How does a binder grip a patch of protein that offers mostly hydrocarbon, with few polar groups to fix a partner's orientation? That is the problem at this site on an HPr family phosphocarrier protein, and our starting point is an 84-residue helical minibinder.

Target: MSKKIRLNATEDVKEFVKAASKCDFDVDISYNRILIDAKSILGILSMDLTRVLTVTCHGEDHEFDRFLQKYAVA

Starting binder: SPESKAIVKGLLKLIARQVVEAEKNPSKAERAKIIISEALNDAEKQGAKEYEDAISQMKSILKSGKSDKDILKDLSDVLVEALQ

The target's helices present I41, L42, G43, L45 and S46, along with T10 and K14. Its strands add I34 and I36, and its loops S40 and M47. The binder faces them with helices 1 and 4.

All structures and outcomes here are computed predictions, and none is a measurement. Each mutant makes several swaps in the template, the best binder so far, and replaces it only if it fares better.

## Mutant 1

Q: Will K13N, S76L and L83I let the binder engage the target more strongly?

A: No, far less strongly, by prediction. In the template, K13 lies against target S46 and hydrogen-bonds to the backbone of target M47, while S76 grazes target L42 and L83 meets target L45. Asparagine may lack lysine's reach, but the mutant has no reliable bound structure to confirm this.

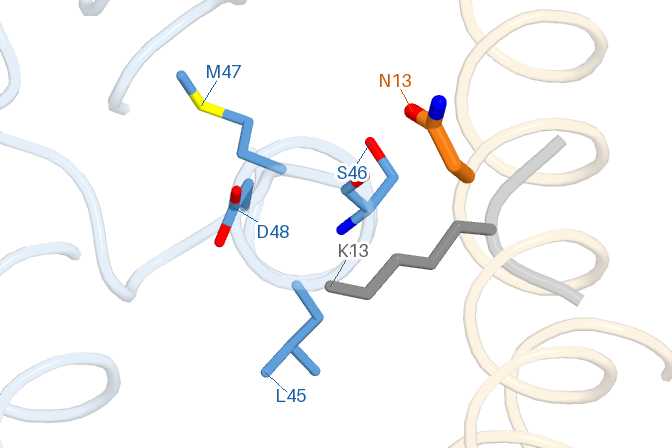
K13N overlaid on the template's pose near target S46 and M47, with the old side chain gray, the new one orange and target residues blue. Only one of the repeated predictions is pictured each time, with dashes for its possible hydrogen bonds; the text counts only contacts that most of the models share.

## Mutant 2

Q: What binding outcome should we expect from A16G, R17M and Q84L?

A: Likely improved, and this becomes the template. In helix 1, R17 hydrogen-bonds to the backbone of target S46, whereas M17 nestles against target I36, S46 and M47. At the binder's tail, L84 gives up glutamine's hydrogen bond to target K14 but rests against target T10, K14 and L45. G16 loosens alanine's contact with target L42. Burying more nonpolar surface plausibly outweighs the lost bonds, though no swap is isolated.

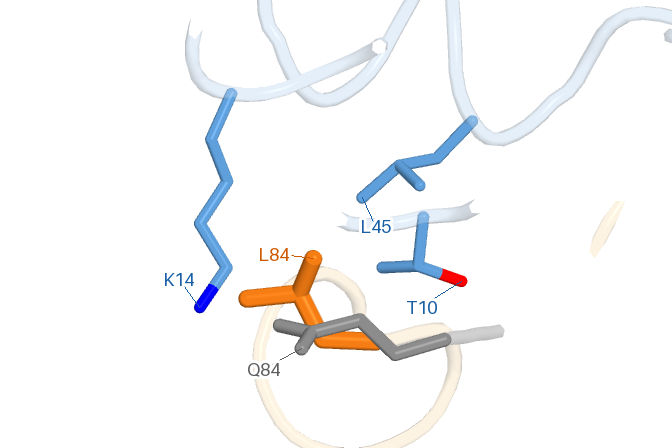
Q84L beside target T10, K14 and L45.

## Mutant 3

Q: Where does a mutant with S4A, G16A and L84Q stand relative to the template?

A: Behind it in predicted binding. A16 regains target L42 and Q84 regains its hydrogen bond to target K14, but the tail loses target L45, and binder V80 loses target I41. Position 4 makes no steady contact. The restored bond seems poor payment for the lost packing.

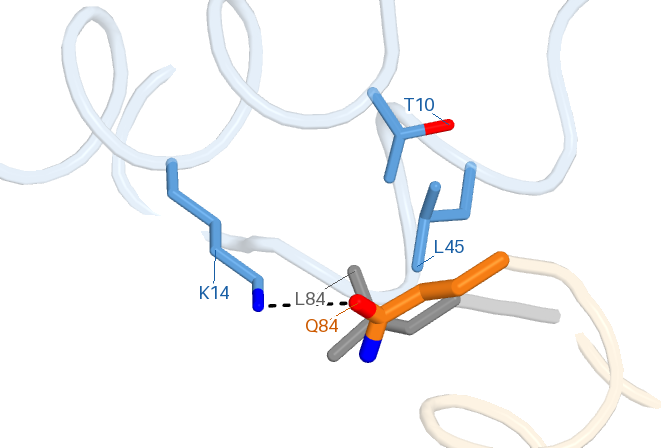
L84Q beside target T10, K14 and L45.

## Mutant 4

Q: Are M17Q, V20T and L79A bad news for binding?

A: Yes, very bad news in the prediction, which finds no dependable docking. Template M17 covers target I36, S46 and M47, while binder V20 and L79 press on target L42. Making these side chains more polar or smaller probably leaves that greasy surface poorly covered.

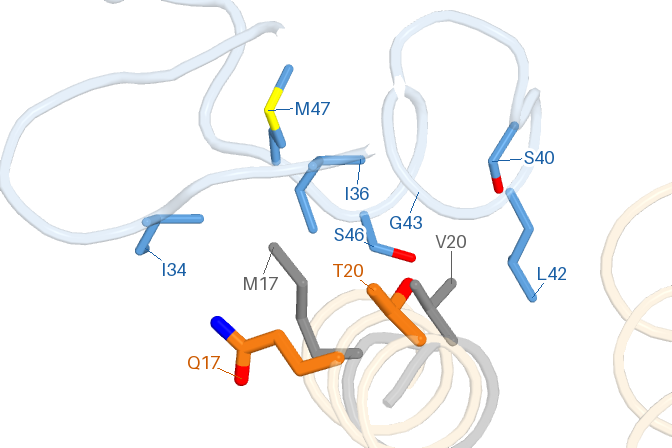
M17Q and V20T overlaid on the template's pose near target I36, L42 and S46.

## Mutant 5

Q: Do E30S, S76E and L84Q weaken or strengthen binding?

A: They are predicted to weaken it. Position 30, in helix 2, has no steady contact, and E76 leans more fully than serine on target L42. Q84 again exchanges contact with target L45 for a hydrogen bond to target K14. Suspicion of L84Q grows, although a charge beside leucine could also be costly.

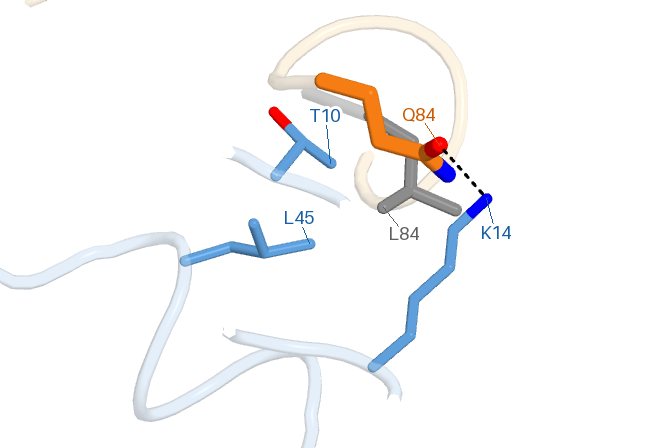
L84Q with target T10, K14 and L45.

## Mutant 6

Q: Will V20I, K24S, S76Y and L83I give a stronger grip?

A: No, a much weaker one is predicted, with no trustworthy placement. Template V20 and, lightly, S76 touch target L42, L83 meets target L45, and K24 has no steady partner. Extra bulk around target L42 or altered branching at binder position 83 may spoil the fit.

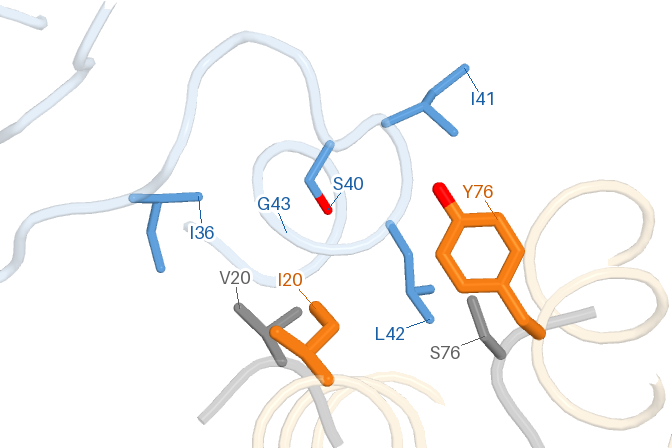
V20I and S76Y near target I41, L42 and G43.

## Mutant 7

Q: What is the expected outcome of M17E, K24M and L83A?

A: Binding is likely impaired, and severely. The new contacts are uncertain, but glutamate would bring a charge to where methionine covers target I36, and alanine is probably too short to replace leucine against target L45.

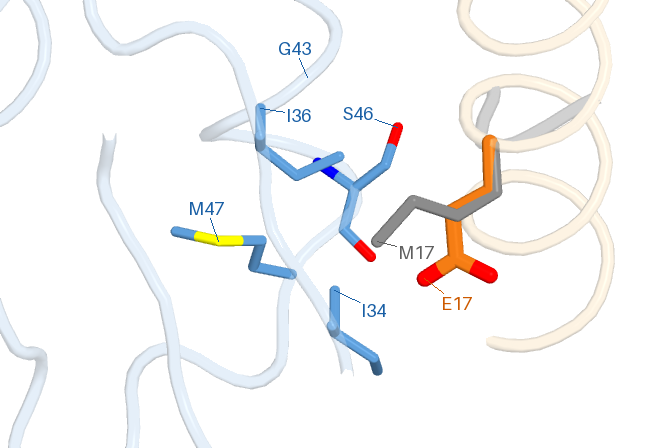
M17E overlaid on the template's pose near target I36, S46 and M47.

## Mutant 8

Q: Where do G16L, V19Y and L84F leave the binder?

A: Far behind the template in predicted binding, and without a settled position. Template G16 skims target L42 and S46, V19 touches target L42, and L84 fits against target T10, K14 and L45. Every swap adds bulk, so crowding is a reasonable guess.

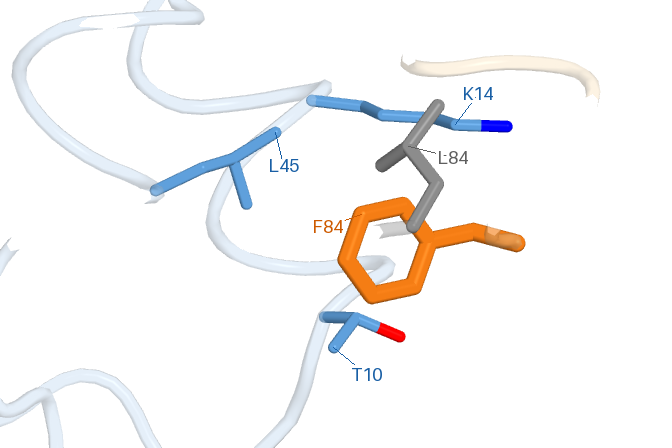
L84F beside target T10, K14 and L45.

## Mutant 9

Q: Do K13E, S76K, V80A and L83V spell trouble for binding?

A: Yes, serious trouble is predicted, and no credible complex emerges. Template V80 contacts target I41, L42 and L45, and L83 also meets target L45, so shrinking both may hollow out helix 4's face. Glutamate cannot donate K13's hydrogen bond to target M47, and K76 would put a charge near target L42.

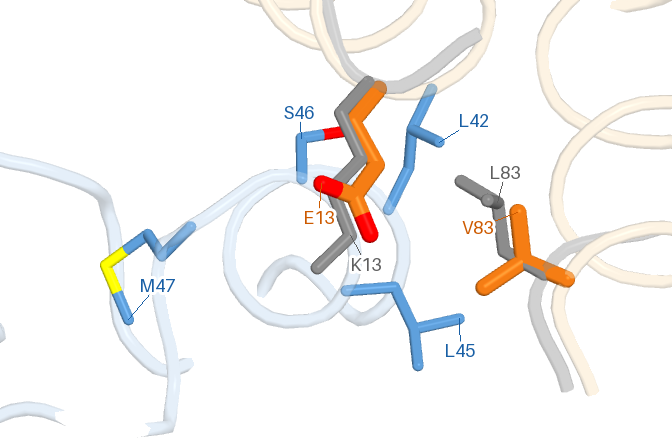
K13E and L83V overlaid on the template's pose near target L45, S46 and M47.

## Mutant 10

Q: Do V20Q, L79F and V80I loosen or tighten binding?

A: They loosen it greatly, by prediction. All three template residues touch target L42. The mutant cannot be placed with confidence, but larger side chains, one of them polar, may distort the cradle around that leucine.

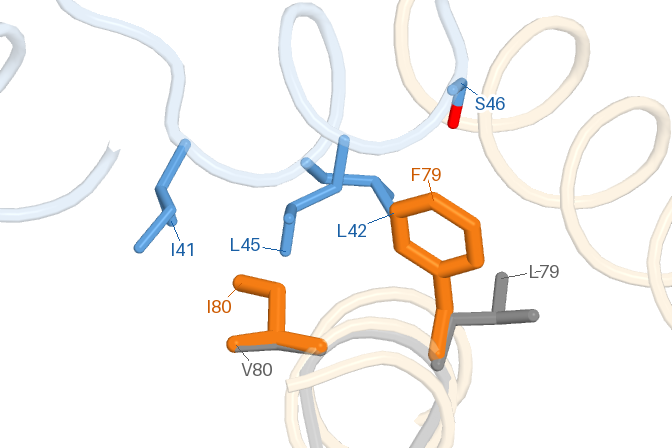
V80I and L79F overlaid on the template's pose near target I41, L42 and L45.

## Mutant 11

Q: Will K13Y, G16Y, S76F and L84N make the binder hold on more strongly?

A: No, modelled binding is far weaker, and the arrangement is unresolved. Rings replace the small G16 and S76 beside target L42, perhaps holding the partners apart. K13's bond to target M47 and L84's contact with target L45 are also at risk.

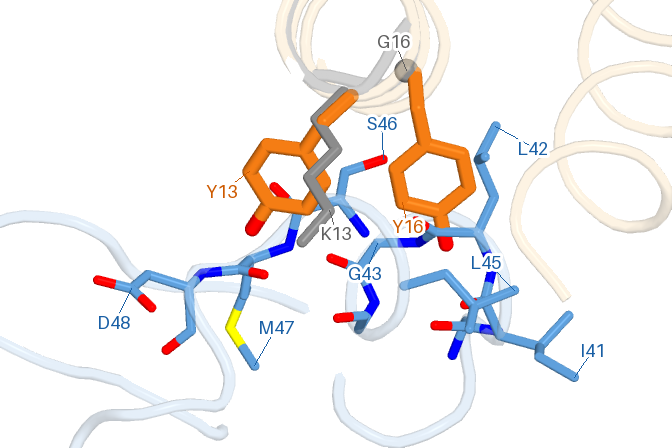
K13Y and G16Y overlaid on the template's pose near target L42, S46 and M47.

## Mutant 12

Q: What should we expect from P2M, D53S, S60A and E81P?

A: Binding is likely improved, and this becomes the template. These positions, in helices 1, 3 and 4, make no steady target contact before or after, so contacts do not explain the gain. Proline often bends a helix, and P81 might adjust the end of helix 4, but that is speculation.

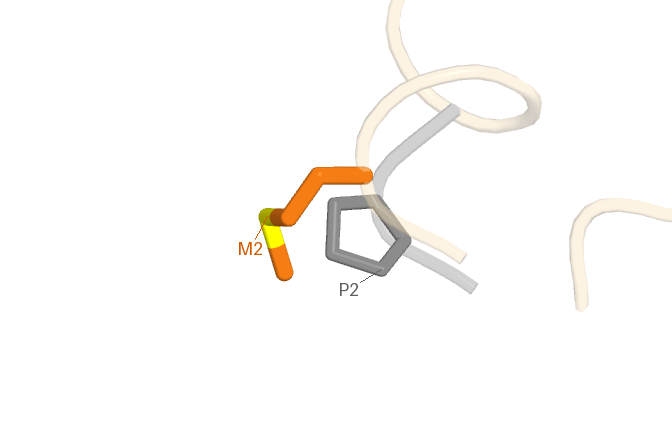
P2M, with no target residue near enough to draw.

## Mutant 13

Q: Where does a mutant with K13R, M17E, V20Q and L83N stand?

A: Far behind the template in computed binding, with no convincing bound structure. Polar groups replace M17 against target I36 and S46, V20 against target L42, and L83 against target L45. Stripping water from them is probably costly. Whether arginine could keep K13's bond to target M47 remains unknown.

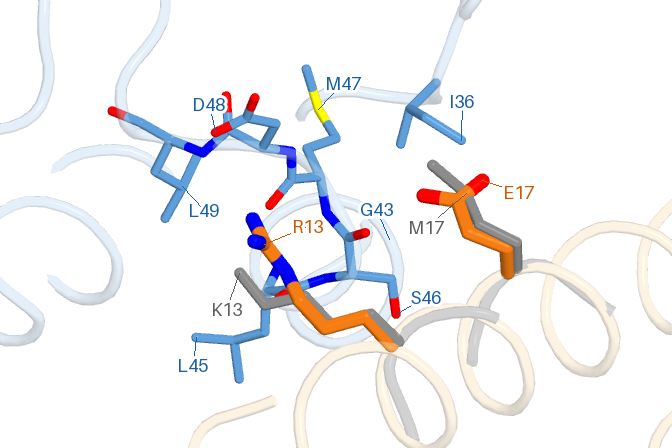
M17E and K13R overlaid on the template's pose near target I36, S46 and M47.

## Mutant 14

Q: Are K9R, L11K and Q18K bad news for binding?

A: No, they are predicted to be good news, and all three enter the template. None of these helix 1 positions touches the target steadily, before or after. The swaps add positive charge and remove a leucine, but the contacts offer no explanation.

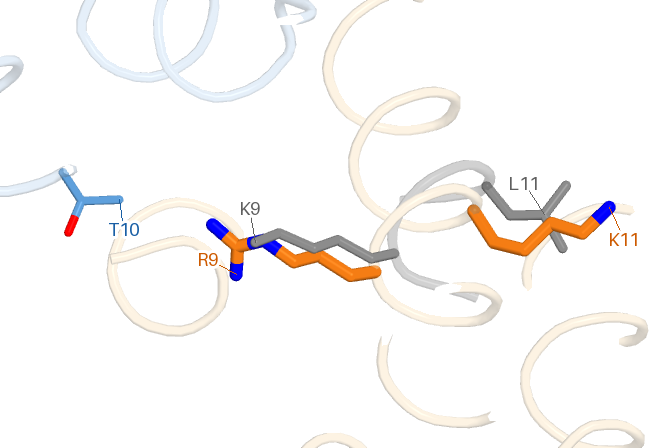
K9R and L11K with target T10.

## Mutant 15

Q: Do M17F, V20A and S76E weaken or strengthen binding?

A: They weaken it in the prediction. F17 keeps target I36, adds target I34 and makes a backbone hydrogen bond to target S46. E76 settles against target L42, and binder K24 reaches target D37. However, A20 only brushes target S40, L42 and G43, and the hydrogen bonds from K13 to target M47 and from L84's backbone to target T10 disappear. The new contacts apparently fail to repay these losses.

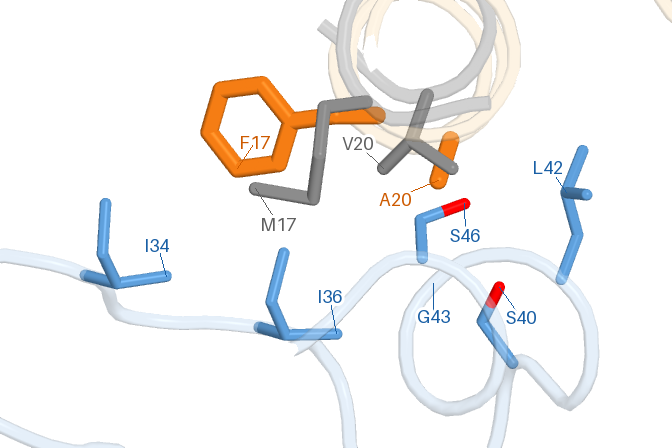
M17F and V20A near target I34, I36, L42 and S46.

## Mutant 16

Q: Will G16L, M17Y, L83V and L84E let the binder engage more strongly?

A: No, it is expected to engage far less strongly, and its placement is uncertain. L16 and Y17 may crowd the region around target S46, while a shorter V83 and a charged E84 probably cover target L45 less well than the leucines do.

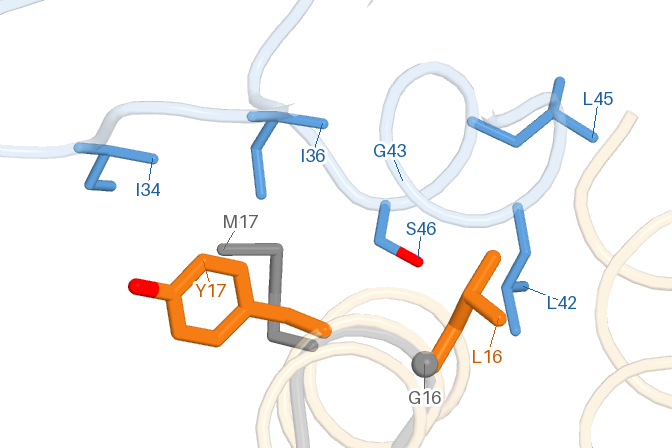
M17Y and G16L overlaid on the template's pose near target I36, L42 and S46.

## What the target wants

The best design is mutant 14, predicted to bind far better than the start, with a confidently modelled interface. It carries A16G, R17M and Q84L, then P2M, D53S, S60A and E81P, and finally K9R, L11K and Q18K.

Final binder: SMESKAIVRGKLKLIGMKVVEAEKNPSKAERAKIIISEALNDAEKQGAKEYESAISQMKAILKSGKSDKDILKDLSDVLVPALL

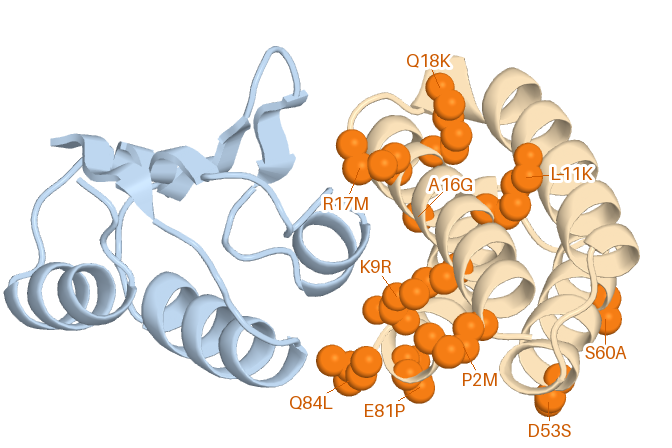
The final complex, with the target pale blue, the binder pale orange and side chains that differ from the start as orange spheres.

The predictions favor a close-fitting face of medium-sized nonpolar side chains. Binder V19, V20, L79 and V80 surround target L42, with V80 also reaching target I41. Leucines at binder positions 83 and 84 cover target L45, and flexible M17 spans target I36 and S46. Hydrogen bonds complete the fit, from binder K13 to the backbone of target M47 and from L84's backbone to target T10.

They also favor keeping binder positions 16 and 76 small, and disfavor combinations that put aromatic rings or new polar groups into this face, or shorten its nonpolar side chains. Changes away from the contacts can help too. Because the swaps always come in groups, each single-position preference remains an inference.